Substitutions in a minibinder against an arsenical resistance operon repressor

The target is an arsenical resistance operon repressor from Actinomycetes, possibly one domain of it. Its site combines a helical surface with neighboring strands and the loop between them.

Target sequence: MALSQTVMASNATAELAQQLKALGDETRLNLLLKIAGTTCVDGACICDLTPDTKLAQSTVSHHMKLLVDAGLLKRSQKGKWAYFSLTPAASNILLALNLDPVMGSDNCCS

Starting binder, 92 residues: MSAELLAALRRYAERTKALAAELENSEDSEENERRFDAVFDETVGAENLARWMRESGTTYDEVLAEIDRLGAEYGDPNLALNFIEAVPDELQ

Modelled complex:
């Protein structure tokens, strides 16, 4: 895998730096890897992301907001459920760093 | 935390749950997100939140702790996520 040449532009460098700062937290990195490993068609659901943490719902939700704001996750809403998927930027970062997704059992908020 | 802030957060939780029930099978995710944000604006609102926090000496973490409690009370696993999305960054 190779990085896109557009990532090396000055605006792209600033954006990448912000994204890497967002991943400089063990909890956020683990969340990203869990989302990358989701089996759910619509993306990872918040209910599948919180059971393995020992954190309050608001704490997990805050980490998710930081990942979305950094351009690493996309949130979508289906009915009452929020789903999260990796952006292309996040996928490229994981591939460049040779990081494996975390696989687990998903209920997919159903 | 003041009685006004507590009541507003409870109304937010109630209205958010009602909206979730209404939207159970909706497919327009952008519209749904705007409608959840509107619940915050209609029940709490950024100016009121900031004022109530200042007047009562309530921190944002204390507000989030109450949101977590209300989420459990109303059986709404998305309440904190929706609230955090709706609150302006400068208050967080």
């Amino acid at each position: 895998m190779a990085l896109s040449q557009t990532v090396m532009a000055s605006n792209a460098t600033a954006e990448l730096a912000q994204q890497l700062k967002a991943l400089g937290d063990e909890t956020r990195l683990n969340l990203l890897l869990k989302i990358a490993g989701t089996t759910c068609v619509d993306g990872a659901c918040i209910c599948d992301l919180t059971p393995d943490t020992k954190l309050a719902q608001s704490t997990v939700s805050h980490h998710m907001k930081l990942l979305v704001d950094a351009g690493l996750l996309k949130r979508s809403q289906k009915g009452k459920w929020a789903y999260f998927s990796l952006t292309p930027a996040a996928s490229n970062i994981l591939l460049a760093l040779n990081l494996d997704p975390v696989m687990g059992s998903d209920n997919c908020c159903s | 935390m003041s009685a006004e802030l507590l009541a507003a957060l409870r109304r937010y939780a109630e209205r958010t749950k009602a909206l979730a029930a209404e939207l159970e099978n909706s497919e327009d995710s952008e519209e749904n997100e705007r409608r959840f944000d509107a619940v915050f604006d209609e029940t709490v609102g950024a100016e009121n939140l900031a004022r109530w926090m200042r007047e009562s000496g309530t921190t944002y973490d204390e507000v989030l702790a109450e949101i977590d409690r209300l989420g459990a009370e109303y059986g709404d696993p998305n309440l904190a996520l929706n609230f955090i999305e709706a609150v302006p960054d400068e208050l967080q």

On the target, the helical surface includes Gln57, Ser58, Ser61, His62 and Lys65, while the strands and loop run from Arg75 to Phe84. Every substitution is in the binder, and each design is compared with the incumbent, the best so far. All structures and outcomes are computed, so real binding may differ.

Glu24Ser/Ser26Gln/Phe36Ser probably leaves the binder holding the target less tightly. Glu24 rests against target Lys80 and Phe36 against target Gln77. Neither serine keeps that contact, and Gln26 adds nothing lasting, so lost packing is a plausible cause.

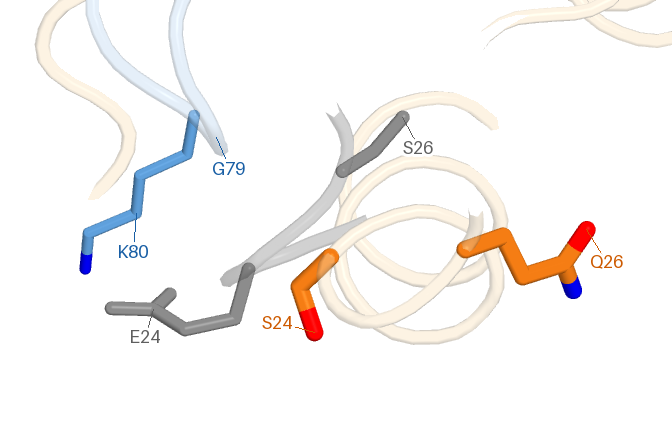
Glu24Ser and Ser26Gln near target Gly79 and Lys80, with old side chains gray, new ones orange and target residues blue. These views use one predicted model apiece and draw its polar contacts as dashes; the text follows the consensus of the predictions, so the two can differ.

Where Leu64Ser/Asp68Leu/Gln92Trp is made, predicted affinity plunges, and the model cannot place the binder reliably. In the incumbent, helix 4 meets target Ser58 through Leu64 and Asp68, the latter hydrogen bonding to its side chain and backbone. A leucine side chain cannot make those bonds.

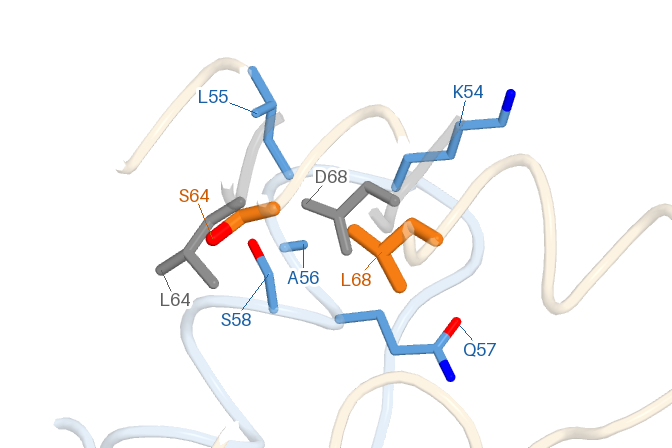
Asp68Leu and Leu64Ser beside target Lys54 through Ser58.

Asp68Glu/Leu81Met/Asn82His seems, in the model, to hurt binding badly, leaving the docking uncertain. Glutamate keeps the charge but reaches farther. Also altered are Leu81, lying against target Ser61, Arg75 and Phe84, and Asn82, hydrogen bonded to that arginine. Any of them could be responsible.

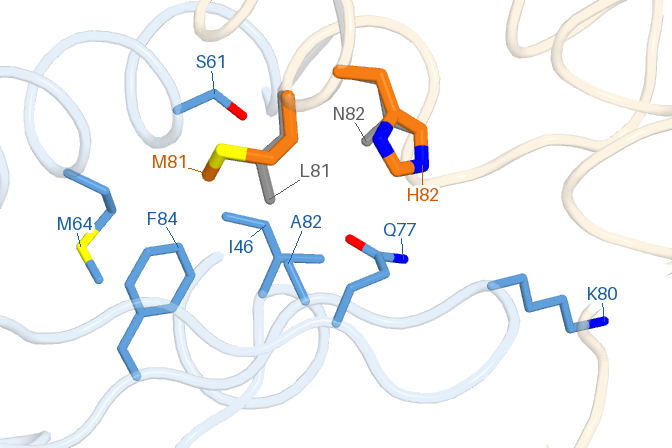
Leu81Met and Asn82His with target residues including Ser61, Met64 and Phe84.

With Asp68Tyr, the predicted association deteriorates sharply, and no dependable complex emerges. This isolates position 68. A bulky ring probably cannot reproduce the short carboxylate's hydrogen bonds to target Ser58.

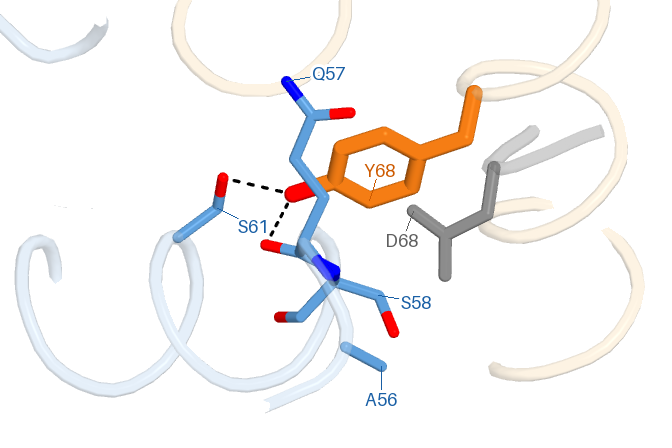
Asp68Tyr beside target Ala56, Gln57, Ser58 and Ser61.

Asp68Asn/Ala80Tyr/Asp89Tyr is predicted to weaken binding greatly, with the binder's placement unresolved. Asparagine removes the charge facing target Ser58, Tyr80 adds bulk where alanine meets target Gln57 and Ser58, and Tyr89 cannot form the salt bridge to target Lys65. Their effects cannot be separated.

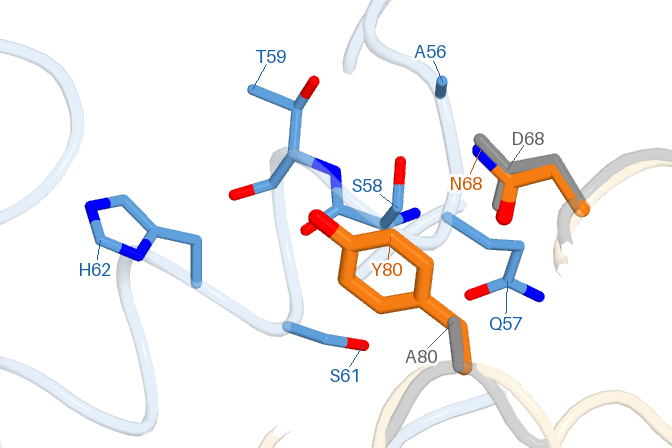
Ala80Tyr and Asp68Asn, laid onto the earlier design's pose, near target Gln57, Ser58 and Ser61.

The Leu23Tyr variant roughly keeps its predicted affinity. Both side chains, on helix 1, only graze target Gly79 and Lys80. New contacts elsewhere, including binder Leu81 against target Ile46, bring no evident benefit, and the incumbent stays.

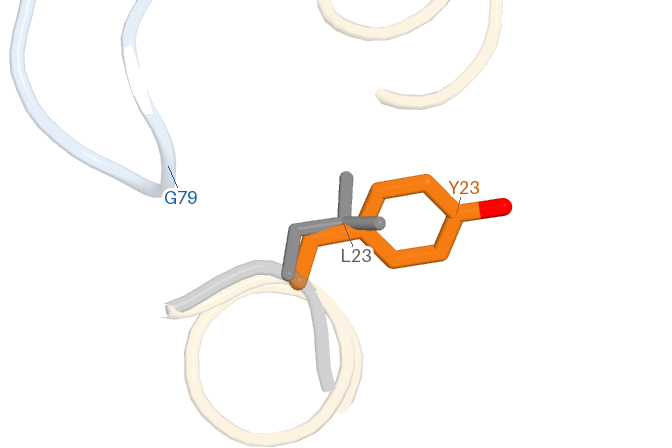
Leu23Tyr beside target Gly79.

Ala20Phe/Ala80Leu/Leu81Ile probably makes binding far looser, and the model finds no convincing arrangement. Larger side chains replace the alanines against target Lys80 and against target Gln57 and Ser58, while isoleucine shifts the branch point facing target Phe84. Crowding is a reasonable guess.

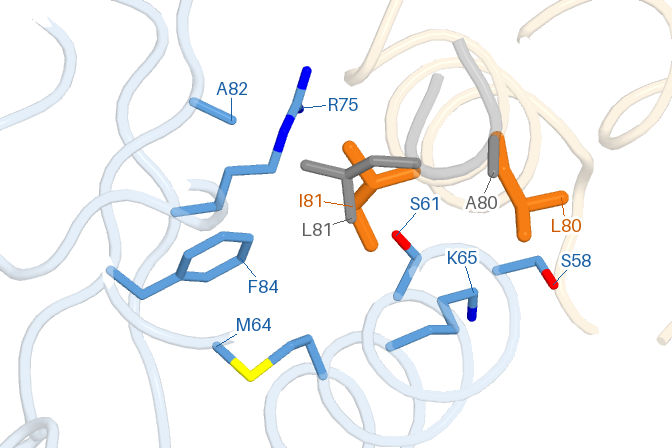
Leu81Ile and Ala80Leu with target residues including Ser58, Ser61, Arg75 and Phe84.

When Ala80Ile is made alone, computed affinity drops steeply and the binding mode becomes uncertain. The methyl group of Ala80, on helix 5, nestles against target Gln57 and Ser58. There appears to be little room for more, which also fits the tyrosine and leucine designs.

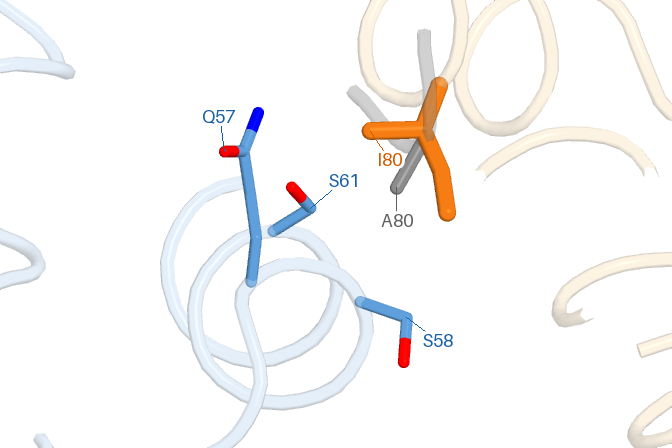
Ala80Ile beside target Gln57, Ser58 and Ser61.

Ser26Thr/Phe36Trp/Asp89Glu looks harmful to predicted binding. Thr26 only brushes target Gly79, and Trp36 leans on target Lys80 instead of Gln77. Glu89 keeps both the salt bridge to target Lys65 and the nearby like charge of target Asp69, but binder Gln92 leaves that lysine. No single cause stands out.

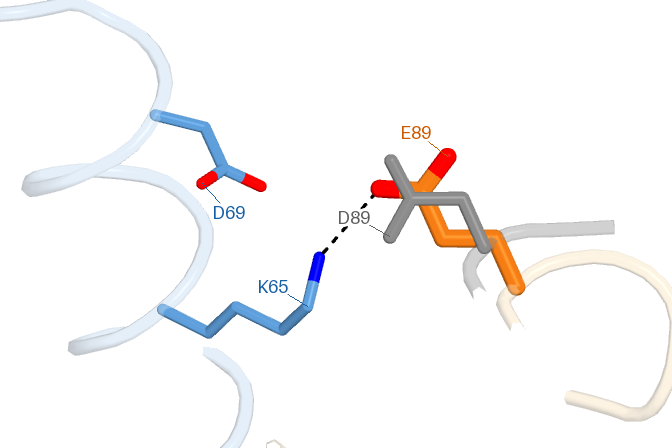
Asp89Glu with target Lys65 and Asp69.

With Ser29His/Asp68Tyr/Asn82Trp, the modelled association worsens greatly, and the docking is unreliable. Asp68Tyr already does this alone, so little can be learned about changing Ser29, at the fringe near target Gln77, or Asn82, the partner of target Arg75.

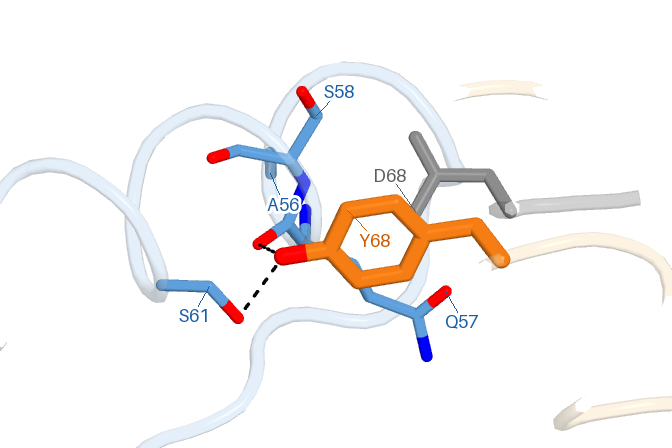
Asp68Tyr near target Ala56, Gln57, Ser58 and Ser61.

Ala20Ser/Asp68Ile/Pro77Lys is expected to weaken binding severely, with no trustworthy complex. Ala20 touches target Lys80 and Pro77 touches target Trp81, but the likeliest cause is isoleucine's inability to hydrogen bond to target Ser58 through its side chain.

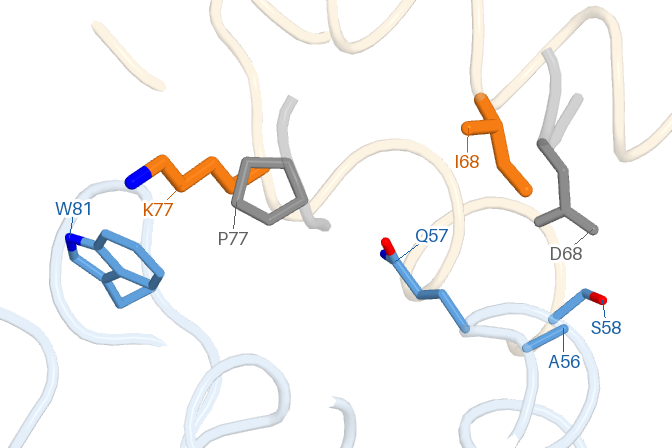
Asp68Ile and Pro77Lys with target Ala56, Gln57, Ser58 and Trp81.

The Asp68Ala variant loses much of its predicted affinity, and its position on the target is unsettled. Alanine is too small to crowd anything, so the missing carboxylate and its bonds to target Ser58 best explain this result and the tyrosine one together.

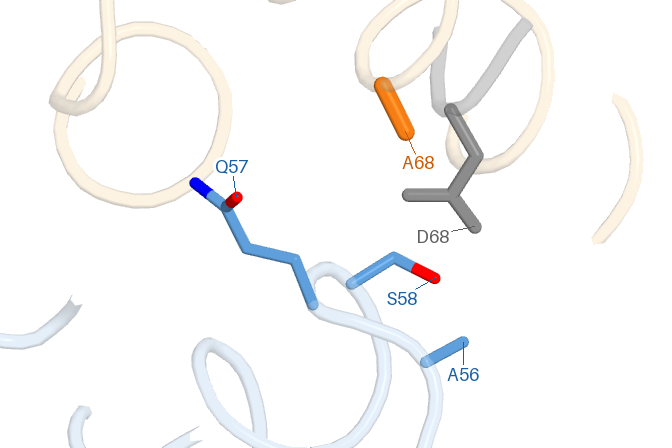
Asp68Ala beside target Ala56, Gln57 and Ser58.

Leu64His/Asp68Leu/Ile84Leu probably leaves the binder much less tightly bound, again without a credible placement. All three original residues touch target Ser58, and Ile84 also reaches target Ser61, His62 and Lys65. Losing Asp68 could account for everything.

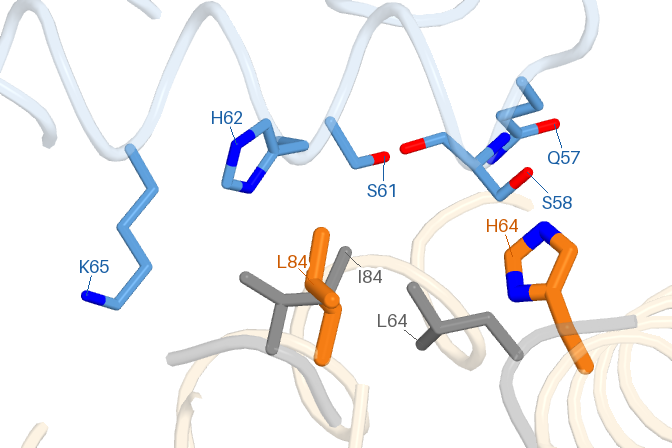
Ile84Leu and Leu64His with target Gln57, Ser58, Ser61, His62 and Lys65.

Where Glu85Gln is made, predicted affinity climbs. On helix 5, glutamate hardly reaches target Arg75, whereas glutamine lies against it and forms a hydrogen bond. Removing an acid near arginine is a surprising gain, and the neutral amide may simply sit better here. Binder Leu81 also meets target Ile46, though it does so without benefit in Leu23Tyr. This becomes the incumbent.

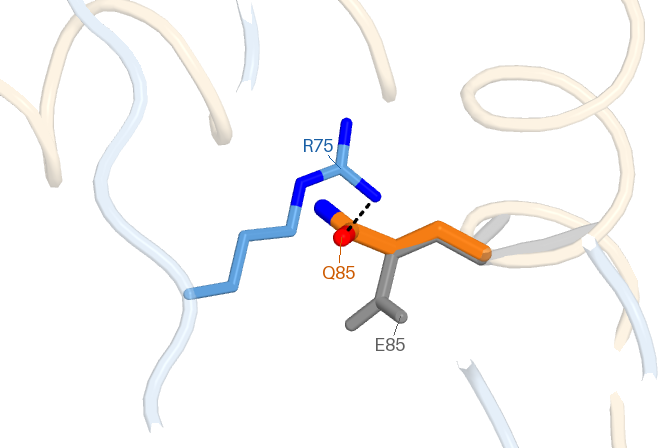
Glu85Gln beside target Arg75.

Phe36Tyr/Gly71Ala/Pro77Lys seems to help binding in the model. Tyr36 keeps the ring contact with target Lys80 but gives up target Gln77, Ala71 grazes target Gln57, and Lys77 rests on target Trp81 as proline did. The backbones of binder Asp76, Leu79 and Ala80 now hydrogen bond to Gln57. Replacing proline may let the loop adjust, and alanine may steady helix 4, but neither is tested alone. All three carry forward with Gln85.

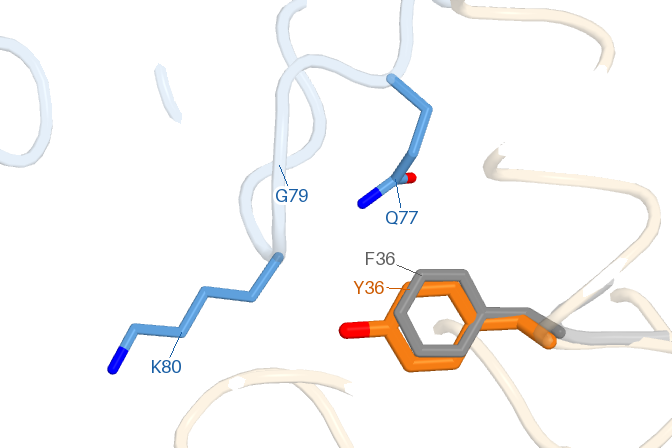
Phe36Tyr with target Gln77, Gly79 and Lys80.

With Asp76Thr/Ile84Gln/Gln92Trp, the predicted association deteriorates greatly. Thr76 loses the backbone bond to target Gln57. Gln84 bonds to the backbone of target Ser58 but, of isoleucine's broad packing, keeps only His62. Trp92 covers target His62 and Lys65, apparently without compensating.

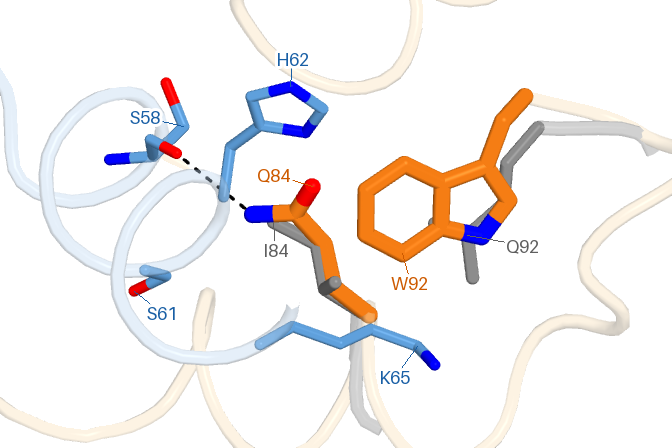
Ile84Gln and Gln92Trp with target Ser58, Ser61, His62 and Lys65.

Tyr36Arg/Lys77Phe/Asn78Gln is predicted to weaken binding substantially. Arg36 leaves target Lys80 and brings positive charge near target Arg75. Gln78 trades asparagine's bond to the backbone of target Lys80 for one to target Ala82, and Phe77 adds contacts with target Cys47 and Gln57. Repulsion and lost contacts around the target's loop may outweigh those additions.

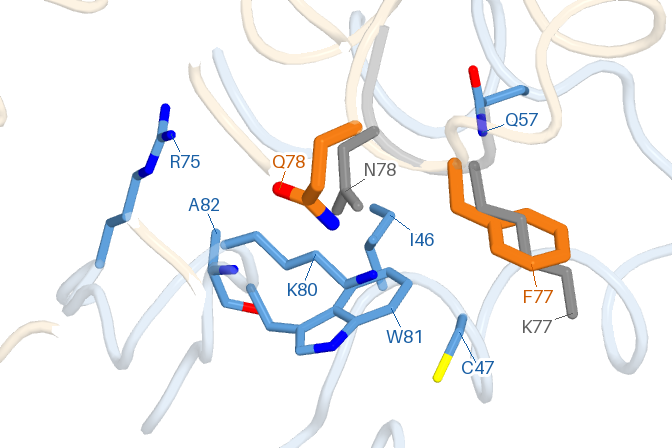
Asn78Gln and Lys77Phe with target residues including Cys47, Lys80, Trp81 and Ala82.

The Ala20Gly/Leu79Lys/Ile84Arg variant loses a great deal of computed affinity. Gly20 scarcely reaches target Lys80, and the backbone bonds from binder positions 76, 79 and 80 to target Gln57 vanish. Arg84 hydrogen bonds to target Ser58 and Ser61, but as with glutamine, new polar contacts there do not rescue the design.

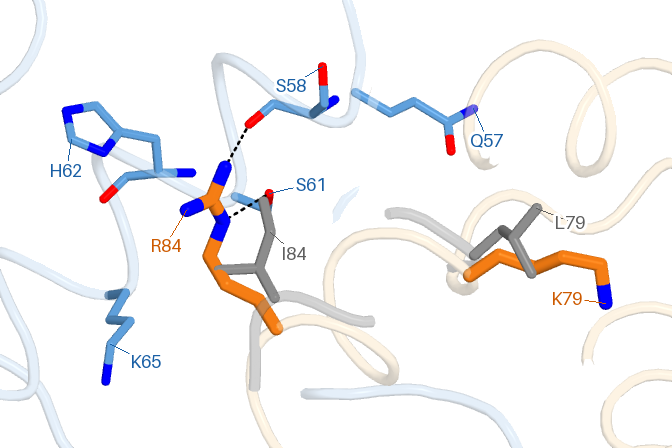
Ile84Arg and Leu79Lys with target Gln57, Ser58, Ser61, His62 and Lys65.

Asp89Leu probably loosens binding. In the binder's terminal loop, leucine makes no lasting target contact. It removes the like charge near target Asp69 along with the salt bridge to target Lys65, suggesting that the attraction is worth more than the repulsion costs.

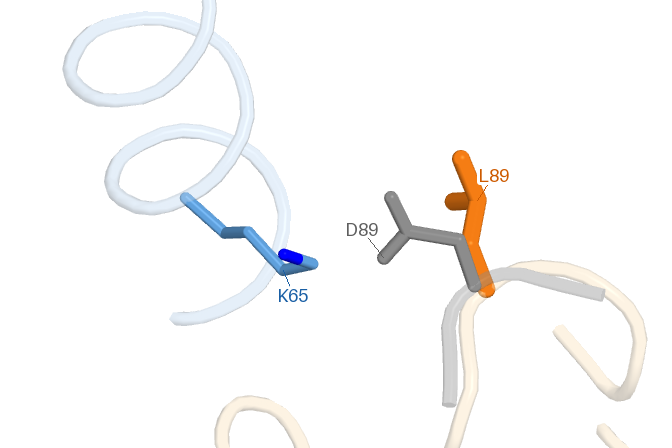
Asp89Leu beside target Lys65.

The best design overall is Phe36Tyr/Gly71Ala/Pro77Lys/Glu85Gln, predicted to bind far better than the start, with a confidently modelled interface. Gln85 has no steady contact with target Arg75 in this final model, so that explanation remains tentative.

Final binder: MSAELLAALRRYAERTKALAAELENSEDSEENERRYDAVFDETVGAENLARWMRESGTTYDEVLAEIDRLAAEYGDKNLALNFIQAVPDELQ

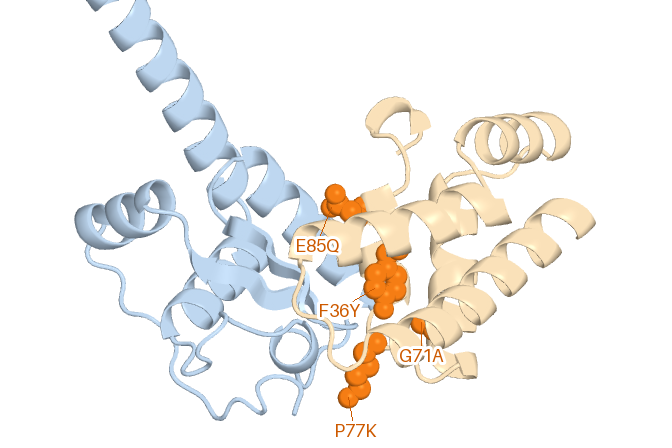
The final complex, with the target pale blue, the binder pale orange and side chains that differ from the start as orange spheres.

The predictions favor a binder that fits closely around target Gln57 and Ser58, with aspartate at binder position 68 for hydrogen bonding and a small alanine at 80. They also favor glutamine over glutamate at 85 and an acid at 89 for target Lys65. Single substitutions support each of these.

With less direct evidence, they favor hydrophobic Leu64, Leu81 and Ile84 against the target's helix, Asn78 and Asn82 for the backbone of target Lys80 and for target Arg75, and backbone bonds to target Gln57. Tyr36, Ala71 and Lys77 are supported only as a set. The changes to avoid are removing Asp68, enlarging Ala80 or losing the charge at 89, and probably also making position 84 polar or putting a small or positively charged side chain at 36.